Student: The target is a methylated-DNA--[protein]-cysteine S-methyltransferase from Halobacteria: MDEPFSVDVPGGSLTIDGAFLDASPDEVRDQAADYAAGERTSFDAAVAYPDSFTGEVMRAIAAIPYGETRTYGDLAADLGTSPIAVGGGCGRNPVPLVVPCHRVVGADGLTGFSGDGGLDQKRALLEHEGALPADGA

The starting binder is a nanobody: QVQLVESGGGLVQAGGSLRLSCAASGSILSNRDIGWYRQAPGKQRELVAAIFVDGYTLYADSVKGRFTLSRDNAKNTVYLQMNSLKPEDTAVYYCNVLNTNGYWGQGTQVTVSS

In silico complex, binder last:
């Protein structure tokens, strides 16, 4: 329950720390499969948010709907902090996908993603959701 | 609420170095994500560097490669080493938790002369 595990999603796998979820790895994997199939847009897994700045960022990220994005600057304004601090909190998210840090983008395009697939995986997730910013399209 | 106290500021020539200290009572610095901020006259306060509980650090682009953050949990102190200082680094420097509720210390003045 408190060990990291992997889920398969568009763009590759993501590592999730089960210590922060009230759901089994198999439950999250089943939901991730439904997400990848286009049959699910949100996850039924309670998140144990850290009592820290990272936890505050995670809560703000969790509010971003499927298919939408927010910028680091927008979240920073909401949290009363700076965009680089928000980026740090996003990068420290122990439960990517479930807390959808891929939905946080830079004002001028995709930036930073701590998932195993990096920016390519972030792009794949956003394309999957129909949320990719049109950088020249 | 633990008060954070900044020190180590001063007057330095361009290209010089200073080390700022952020100290607190108790263990707040070992349990919290800490940032160094600066406010130049007529400008908004900006975060220049942060250190997370797990030791991860990040920096504003304007200071990358010149500023280094470190934490000494035994001394309950966070340090900002500032090298290759420029006149544009002139500001009052503050430390605070990253999830601040708006309380700020007096700060420490850094003045870089050309």

Where do they meet?

Tutor: At a mostly helical patch of the target. Binder Asp33, Phe52, Leu98 and Asn99 surround target Phe53, and Asn99 also hydrogen-bonds to target Glu56. Binder Phe52, Asp54 and Tyr56 meet target Arg92, while binder Leu47 and Leu58 rest on target Ala85 and Ile84. Numbering runs sequentially along each chain, without an antibody scheme. All structures and binding effects here are computed, not measured.

Student: What does swapping binder Phe52 to His, in CDR2, do?

Tutor: Predicted binding is much weaker. The phenyl ring lies against target Phe53, Gly88 and Arg92, whereas the histidine variant has no reliable pose. A smaller, more polar ring probably covers this surface poorly.

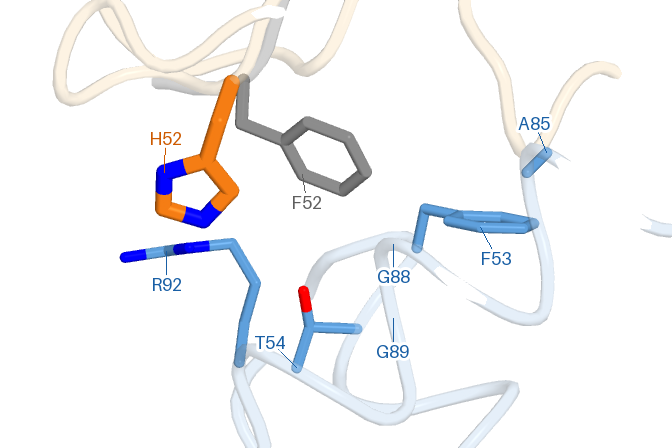
Binder Phe52 to His is overlaid on the earlier pose, with the old side chain gray, the new one orange, and target residues including Phe53, Gly88 and Arg92 blue. In every panel, a dashed line is a polar contact in that particular model; the discussion ignores those that don't recur across predictions.

Student: And binder Arg32 to Asn, in CDR1?

Tutor: This strengthens predicted binding. The arginine only grazes target Asp51, and the asparagine has no lasting contact, but neighbouring binder Asp33 gains a hydrogen bond to target Thr54, so the benefit may be indirect. This design becomes the template, the best so far, on which further swaps are made.

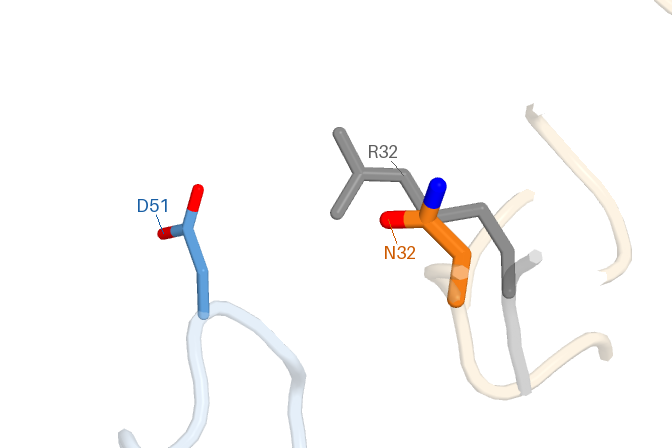
Binder Arg32 to Asn is shown with target Asp51.

Student: What if that Asn32 goes to Phe?

Tutor: Binding is predicted to be weaker, so Asn32 stays. Neither residue holds the target steadily. Binder Phe52 gains contact with target Phe53, but binder Asp33 loses its hydrogen bonds to the side chain and backbone of target Thr54. Position 32 again seems to act through its neighbour.

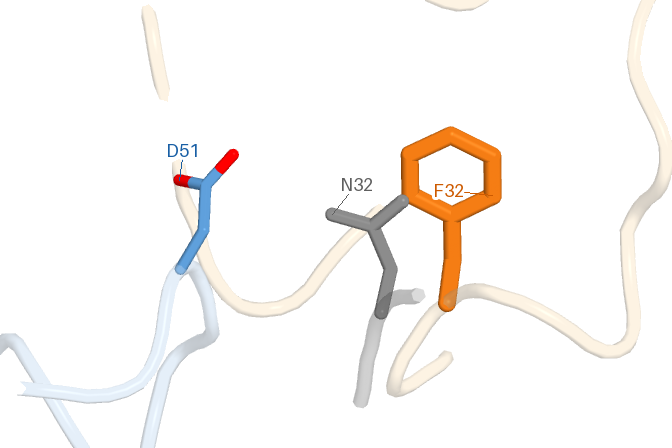
Binder Asn32 to Phe is shown with target Asp51.

Student: How about two binder swaps, Leu58 to Ile in CDR2 and Asn99 to Asp in CDR3?

Tutor: Together they weaken predicted binding. Ile58 keeps the contact with target Ile84 and adds Gly88. Asp99 still lies against target Phe53 and Glu56, but trades the hydrogen bond to Glu56 for a negative charge beside it. Repulsion is a plausible cause, though this round cannot separate the swaps.

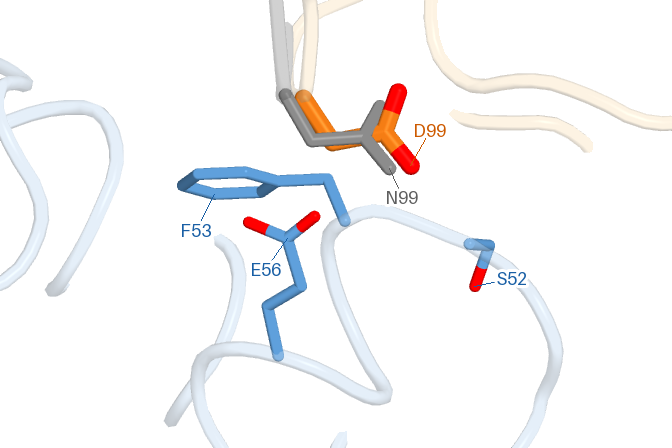
Binder Asn99 to Asp appears with target Ser52, Phe53 and Glu56.

Student: What happens with binder Asp54 to Tyr, in CDR2?

Tutor: Predicted binding becomes far weaker. The aspartate forms a salt bridge with target Arg92, and with tyrosine the binder cannot be placed with confidence. A bulky neutral ring is probably a poor substitute for that charge pair.

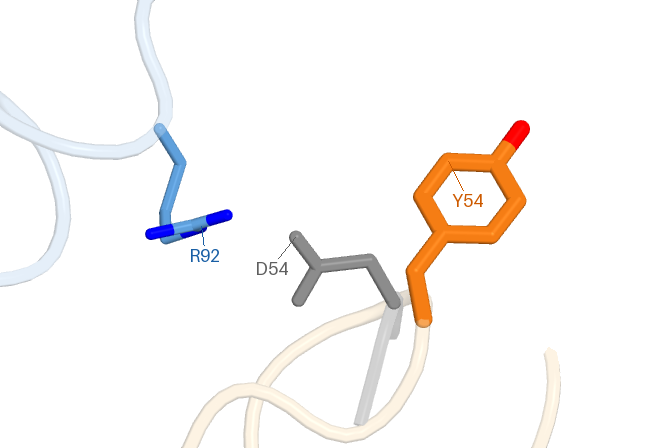
Binder Asp54 to Tyr is overlaid on the earlier pose beside target Arg92.

Student: And binder Asn99 to Glu, alone?

Tutor: Much weaker binding is predicted. Asparagine touches target Phe53 and hydrogen-bonds to Glu56, while glutamate yields no dependable complex. That fits the idea that an acid is unwelcome near target Glu56, although the extra length could matter too.

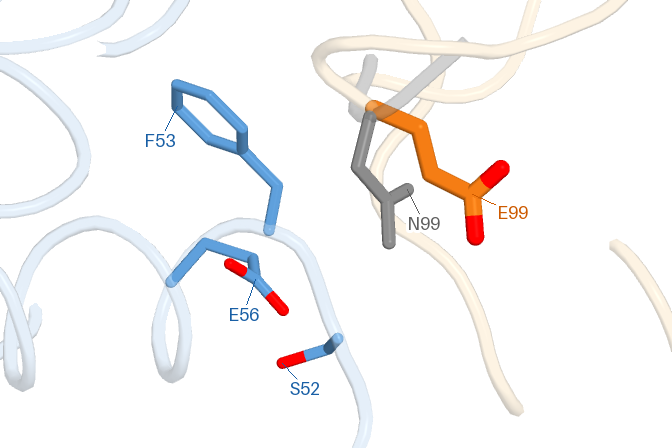
Binder Asn99 to Glu appears with target Ser52, Phe53 and Glu56.

Student: What about binder Tyr56 to Gln, in CDR2, with Asn99 to Leu?

Tutor: The pair makes predicted binding far weaker, with no trustworthy pose to inspect. It removes both the ring resting on target Arg92 and the amide bonded to target Glu56. Either loss, or both, could be responsible.

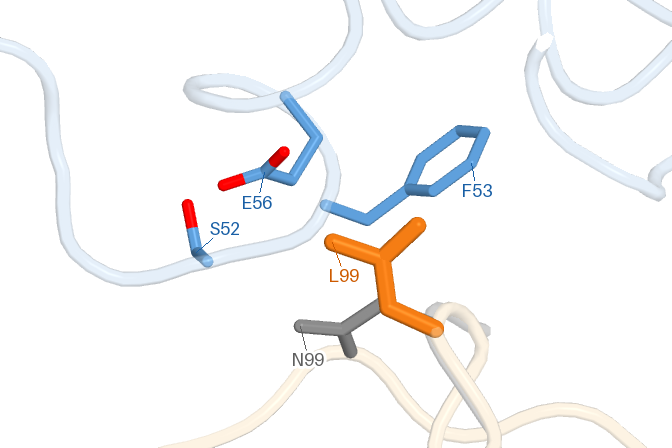
Binder Asn99 to Leu is drawn with target Ser52, Phe53 and Glu56.

Student: How does binder Tyr59 to Glu, in CDR2, fare?

Tutor: Predicted binding is essentially unchanged, and the template keeps tyrosine. Both residues only brush target Ile84, which suggests this side chain contributes little directly.

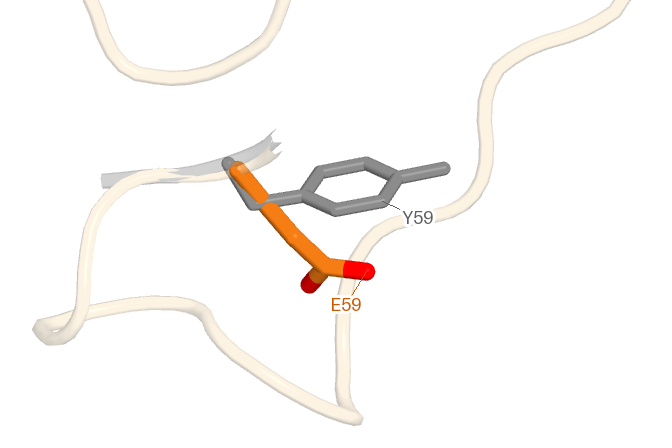
Binder Tyr59 to Glu is shown with no target residue near enough to draw.

Student: And binder Asp54 to Phe?

Tutor: That leaves predicted binding much weaker. Phenylalanine cannot form the salt bridge to target Arg92, and no convincing pose emerges. As with tyrosine, lost charge and added bulk are both plausible causes.

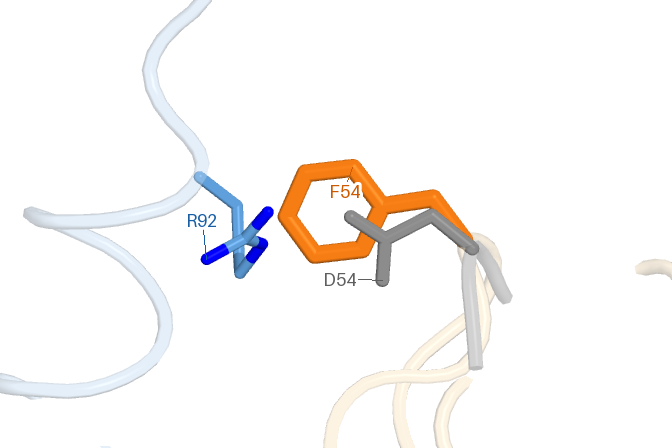
Binder Asp54 to Phe is overlaid on the earlier pose beside target Arg92.

Student: What comes of binder Asp33 to Glu, in CDR1, with Leu58 to Val?

Tutor: Predicted binding is stronger, and both swaps join Asn32 in the template. Like aspartate, Glu33 lies against target Phe53 and hydrogen-bonds to the backbone of Phe53 and Thr54 and to the Thr54 side chain. The smaller Val58 only skims target Ile84 and Gly88, where leucine rested on Ile84. Meanwhile binder Leu47 gains contact with target Ser82, and binder Phe52 with target Phe53 and Gly89. The interface may settle more snugly, but neither swap can be credited alone.

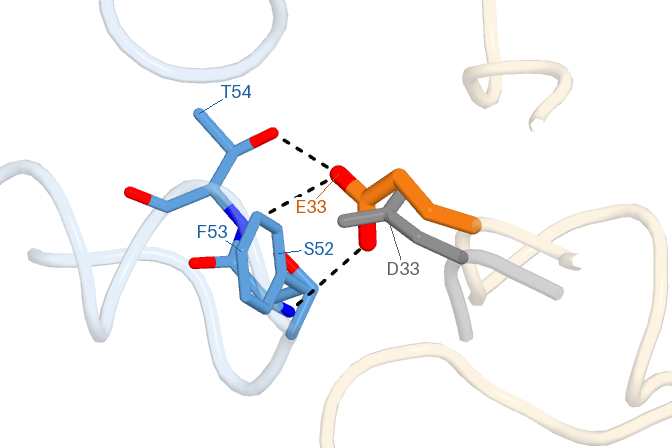
Binder Asp33 to Glu is shown with target Ser52, Phe53 and Thr54.

Student: What does binder Leu98 to Phe, in CDR3, do?

Tutor: It makes predicted binding far weaker. The ring keeps leucine's contact with target Phe53 and adds Ala85, and binder Asp54 gains packing against target Arg92. However, binder Glu33 loses its packing against target Phe53 and its bonds to the backbone of Phe53 and Thr54. The larger residue may push that polar anchor out of place.

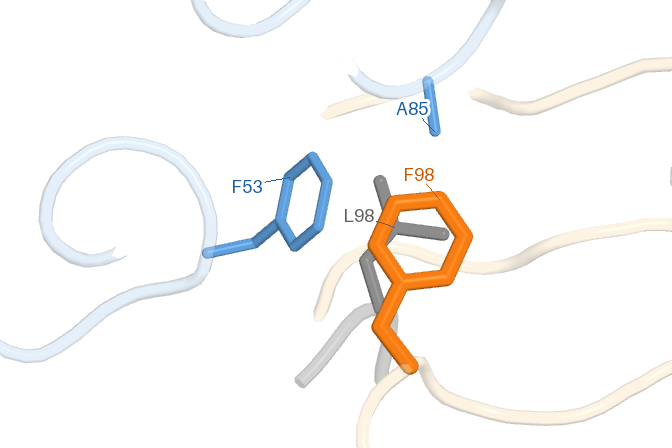
Binder Leu98 to Phe appears with target Phe53 and Ala85.

Student: And binder Phe52 to Tyr?

Tutor: Predicted binding stays about level, so the template retains phenylalanine. Tyrosine still covers target Gly88, Gly89 and Arg92 and adds hydrogen bonds to the backbone of Ala85 and Gly89, but gives up target Phe53. The gains and the loss may cancel.

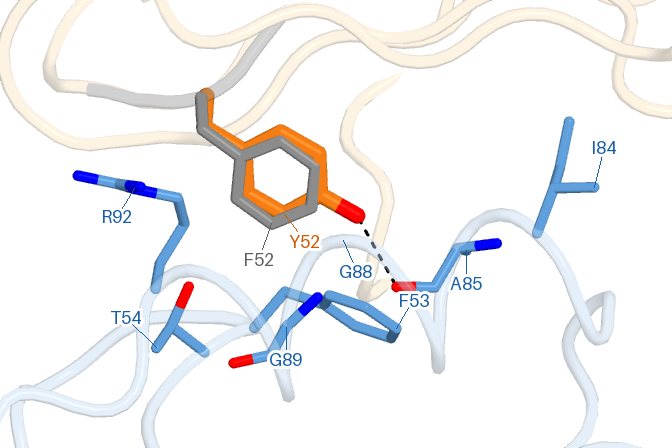
Binder Phe52 to Tyr is shown among target residues including Phe53, Ala85, Gly89 and Arg92.

Student: How about binder Leu98 to Trp with Asn99 to Phe?

Tutor: The prediction is much weaker binding. Both original residues sit against target Phe53, and the variant has no reliable placement. Two large rings may crowd that spot, though their separate effects are unknown.

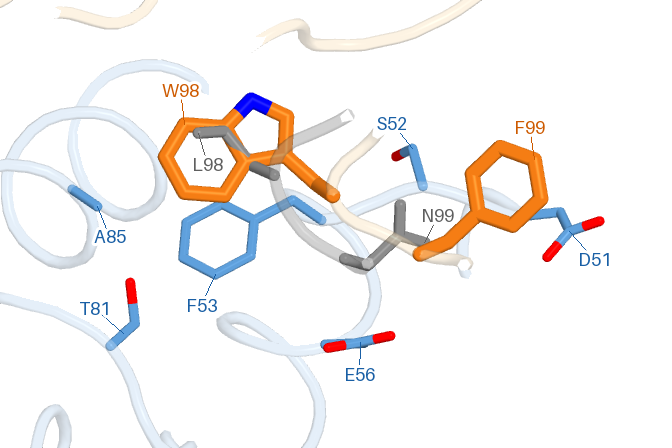
Binder Leu98 to Trp and Asn99 to Phe appear with target residues including Phe53, Glu56 and Ala85.

Student: And binder Tyr59 to Arg with Leu98 to Asn?

Tutor: Predicted binding is far weaker here too, and the pose is uncertain. Tyr59 hardly reaches target Ile84, whereas Leu98 lies against target Phe53, so losing that nonpolar contact is the likelier cause. An effect of the arginine cannot be excluded.

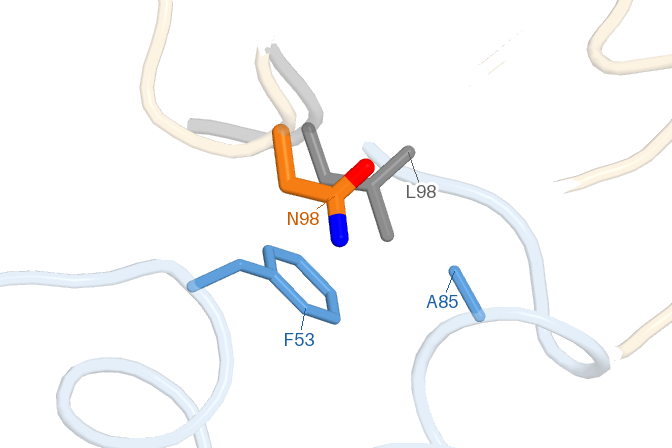
Binder Leu98 to Asn is overlaid on the earlier pose with target Phe53 and Ala85.

Student: What happens with binder Val53 to Ile, in CDR2?

Tutor: Stronger binding is predicted, and Ile53 enters the template. Valine has no persistent target contact, while isoleucine, one carbon larger, just reaches target Ser52. Binder Glu33 also gains a hydrogen bond to that serine, which may matter more than the light touch itself.

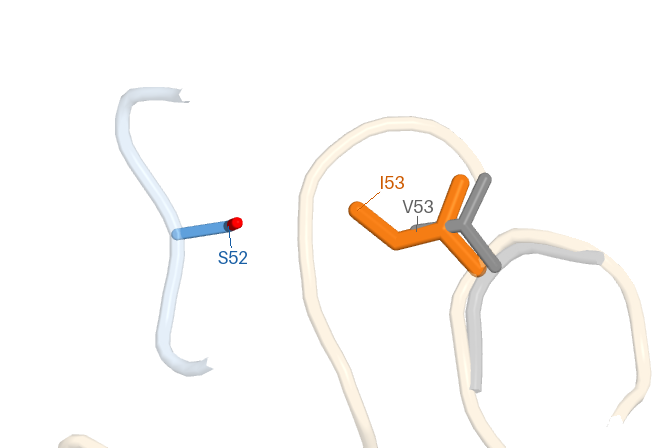
Binder Val53 to Ile is drawn with target Ser52.

Student: What about binder Tyr56 to Ile?

Tutor: Predicted binding weakens, so tyrosine stays. Both residues lie against target Arg92, so the contacts don't explain the difference. A flat ring may suit arginine's planar charged group better than a branched chain does.

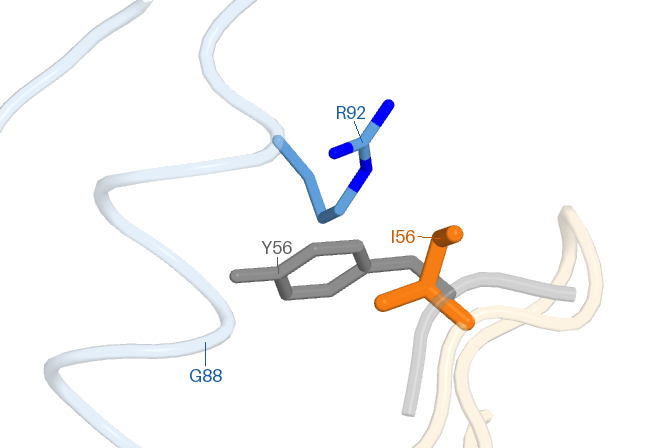
Binder Tyr56 to Ile appears with target Gly88 and Arg92.

Student: How does binder Leu98 to Phe fare on the current template?

Tutor: Once more, predicted binding is much weaker. The ring touches target Ala85 as well as Phe53, and binder Tyr56 and Val58 gain contact with target Gly88 and Ile84 respectively. Yet binder Glu33 loses its bonds to target Ser52 and the Thr54 backbone. In both rounds, extra packing apparently fails to repay disturbing Glu33.

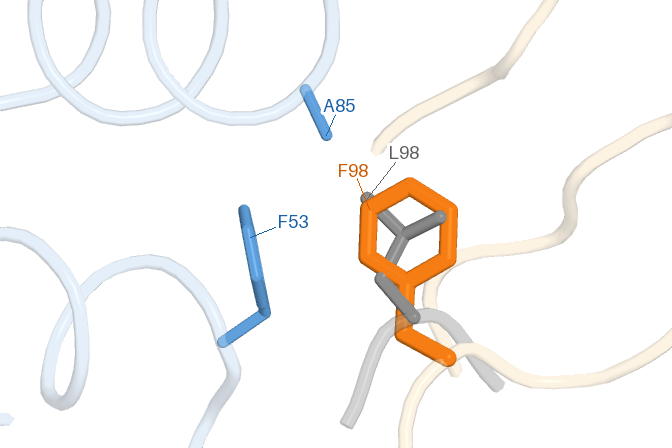
Binder Leu98 to Phe is shown with target Phe53 and Ala85.

Student: And binder Asp54 to Glu?

Tutor: Predicted binding comes out weaker. Glutamate keeps the salt bridge to target Arg92 and adds packing against it, so the contacts offer no clear reason. Perhaps the longer, more flexible chain costs more to hold in place.

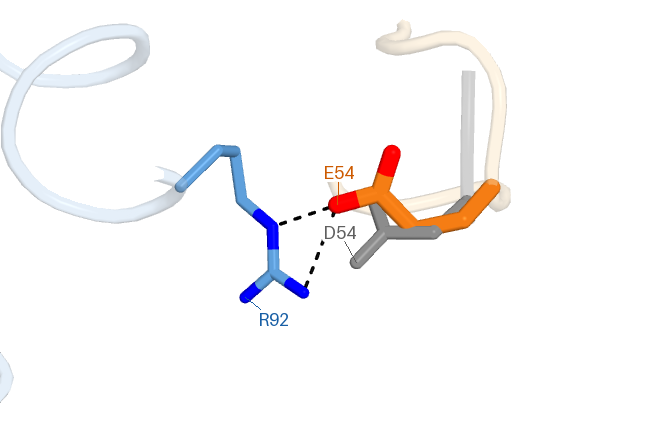
Binder Asp54 to Glu is drawn with target Arg92.

Student: Which design is best overall?

Tutor: The one carrying binder Arg32 to Asn, Asp33 to Glu, Val53 to Ile and Leu58 to Val. Its predicted binding is far stronger than the starting design's, and its interface is modelled with confidence: QVQLVESGGGLVQAGGSLRLSCAASGSILSNNEIGWYRQAPGKQRELVAAIFIDGYTVYADSVKGRFTLSRDNAKNTVYLQMNSLKPEDTAVYYCNVLNTNGYWGQGTQVTVSS

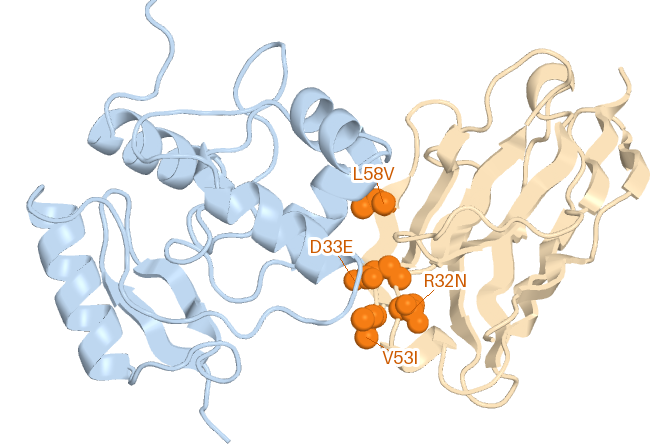
The whole final complex shows the target in pale blue, the binder in pale orange, and side chains that differ from the start as orange spheres.

Student: So what does this target want from a binder?

Tutor: The predictions favor an acid at binder position 33, hydrogen-bonded to target Ser52, Thr54 and the Phe53 backbone, with binder Asn32 and Ile53 apparently helping indirectly. Beside target Phe53, they favor a moderately sized nonpolar leucine at binder position 98 and a neutral asparagine at 99.

Around target Arg92, they favor phenylalanine or tyrosine at binder position 52, also covering target Gly88 and Gly89, a short aspartate at 54 for the salt bridge, and tyrosine at 56. The binder's framework Leu47 adds nonpolar contact across target Ser82, Ile84 and Ala85.

On the binder, the predictions argue against histidine at 52, rings or a longer acid at 54, large rings at 98, and acids at 99 near target Glu56. Added packing is also disfavored when it costs position 33 its hydrogen bonds.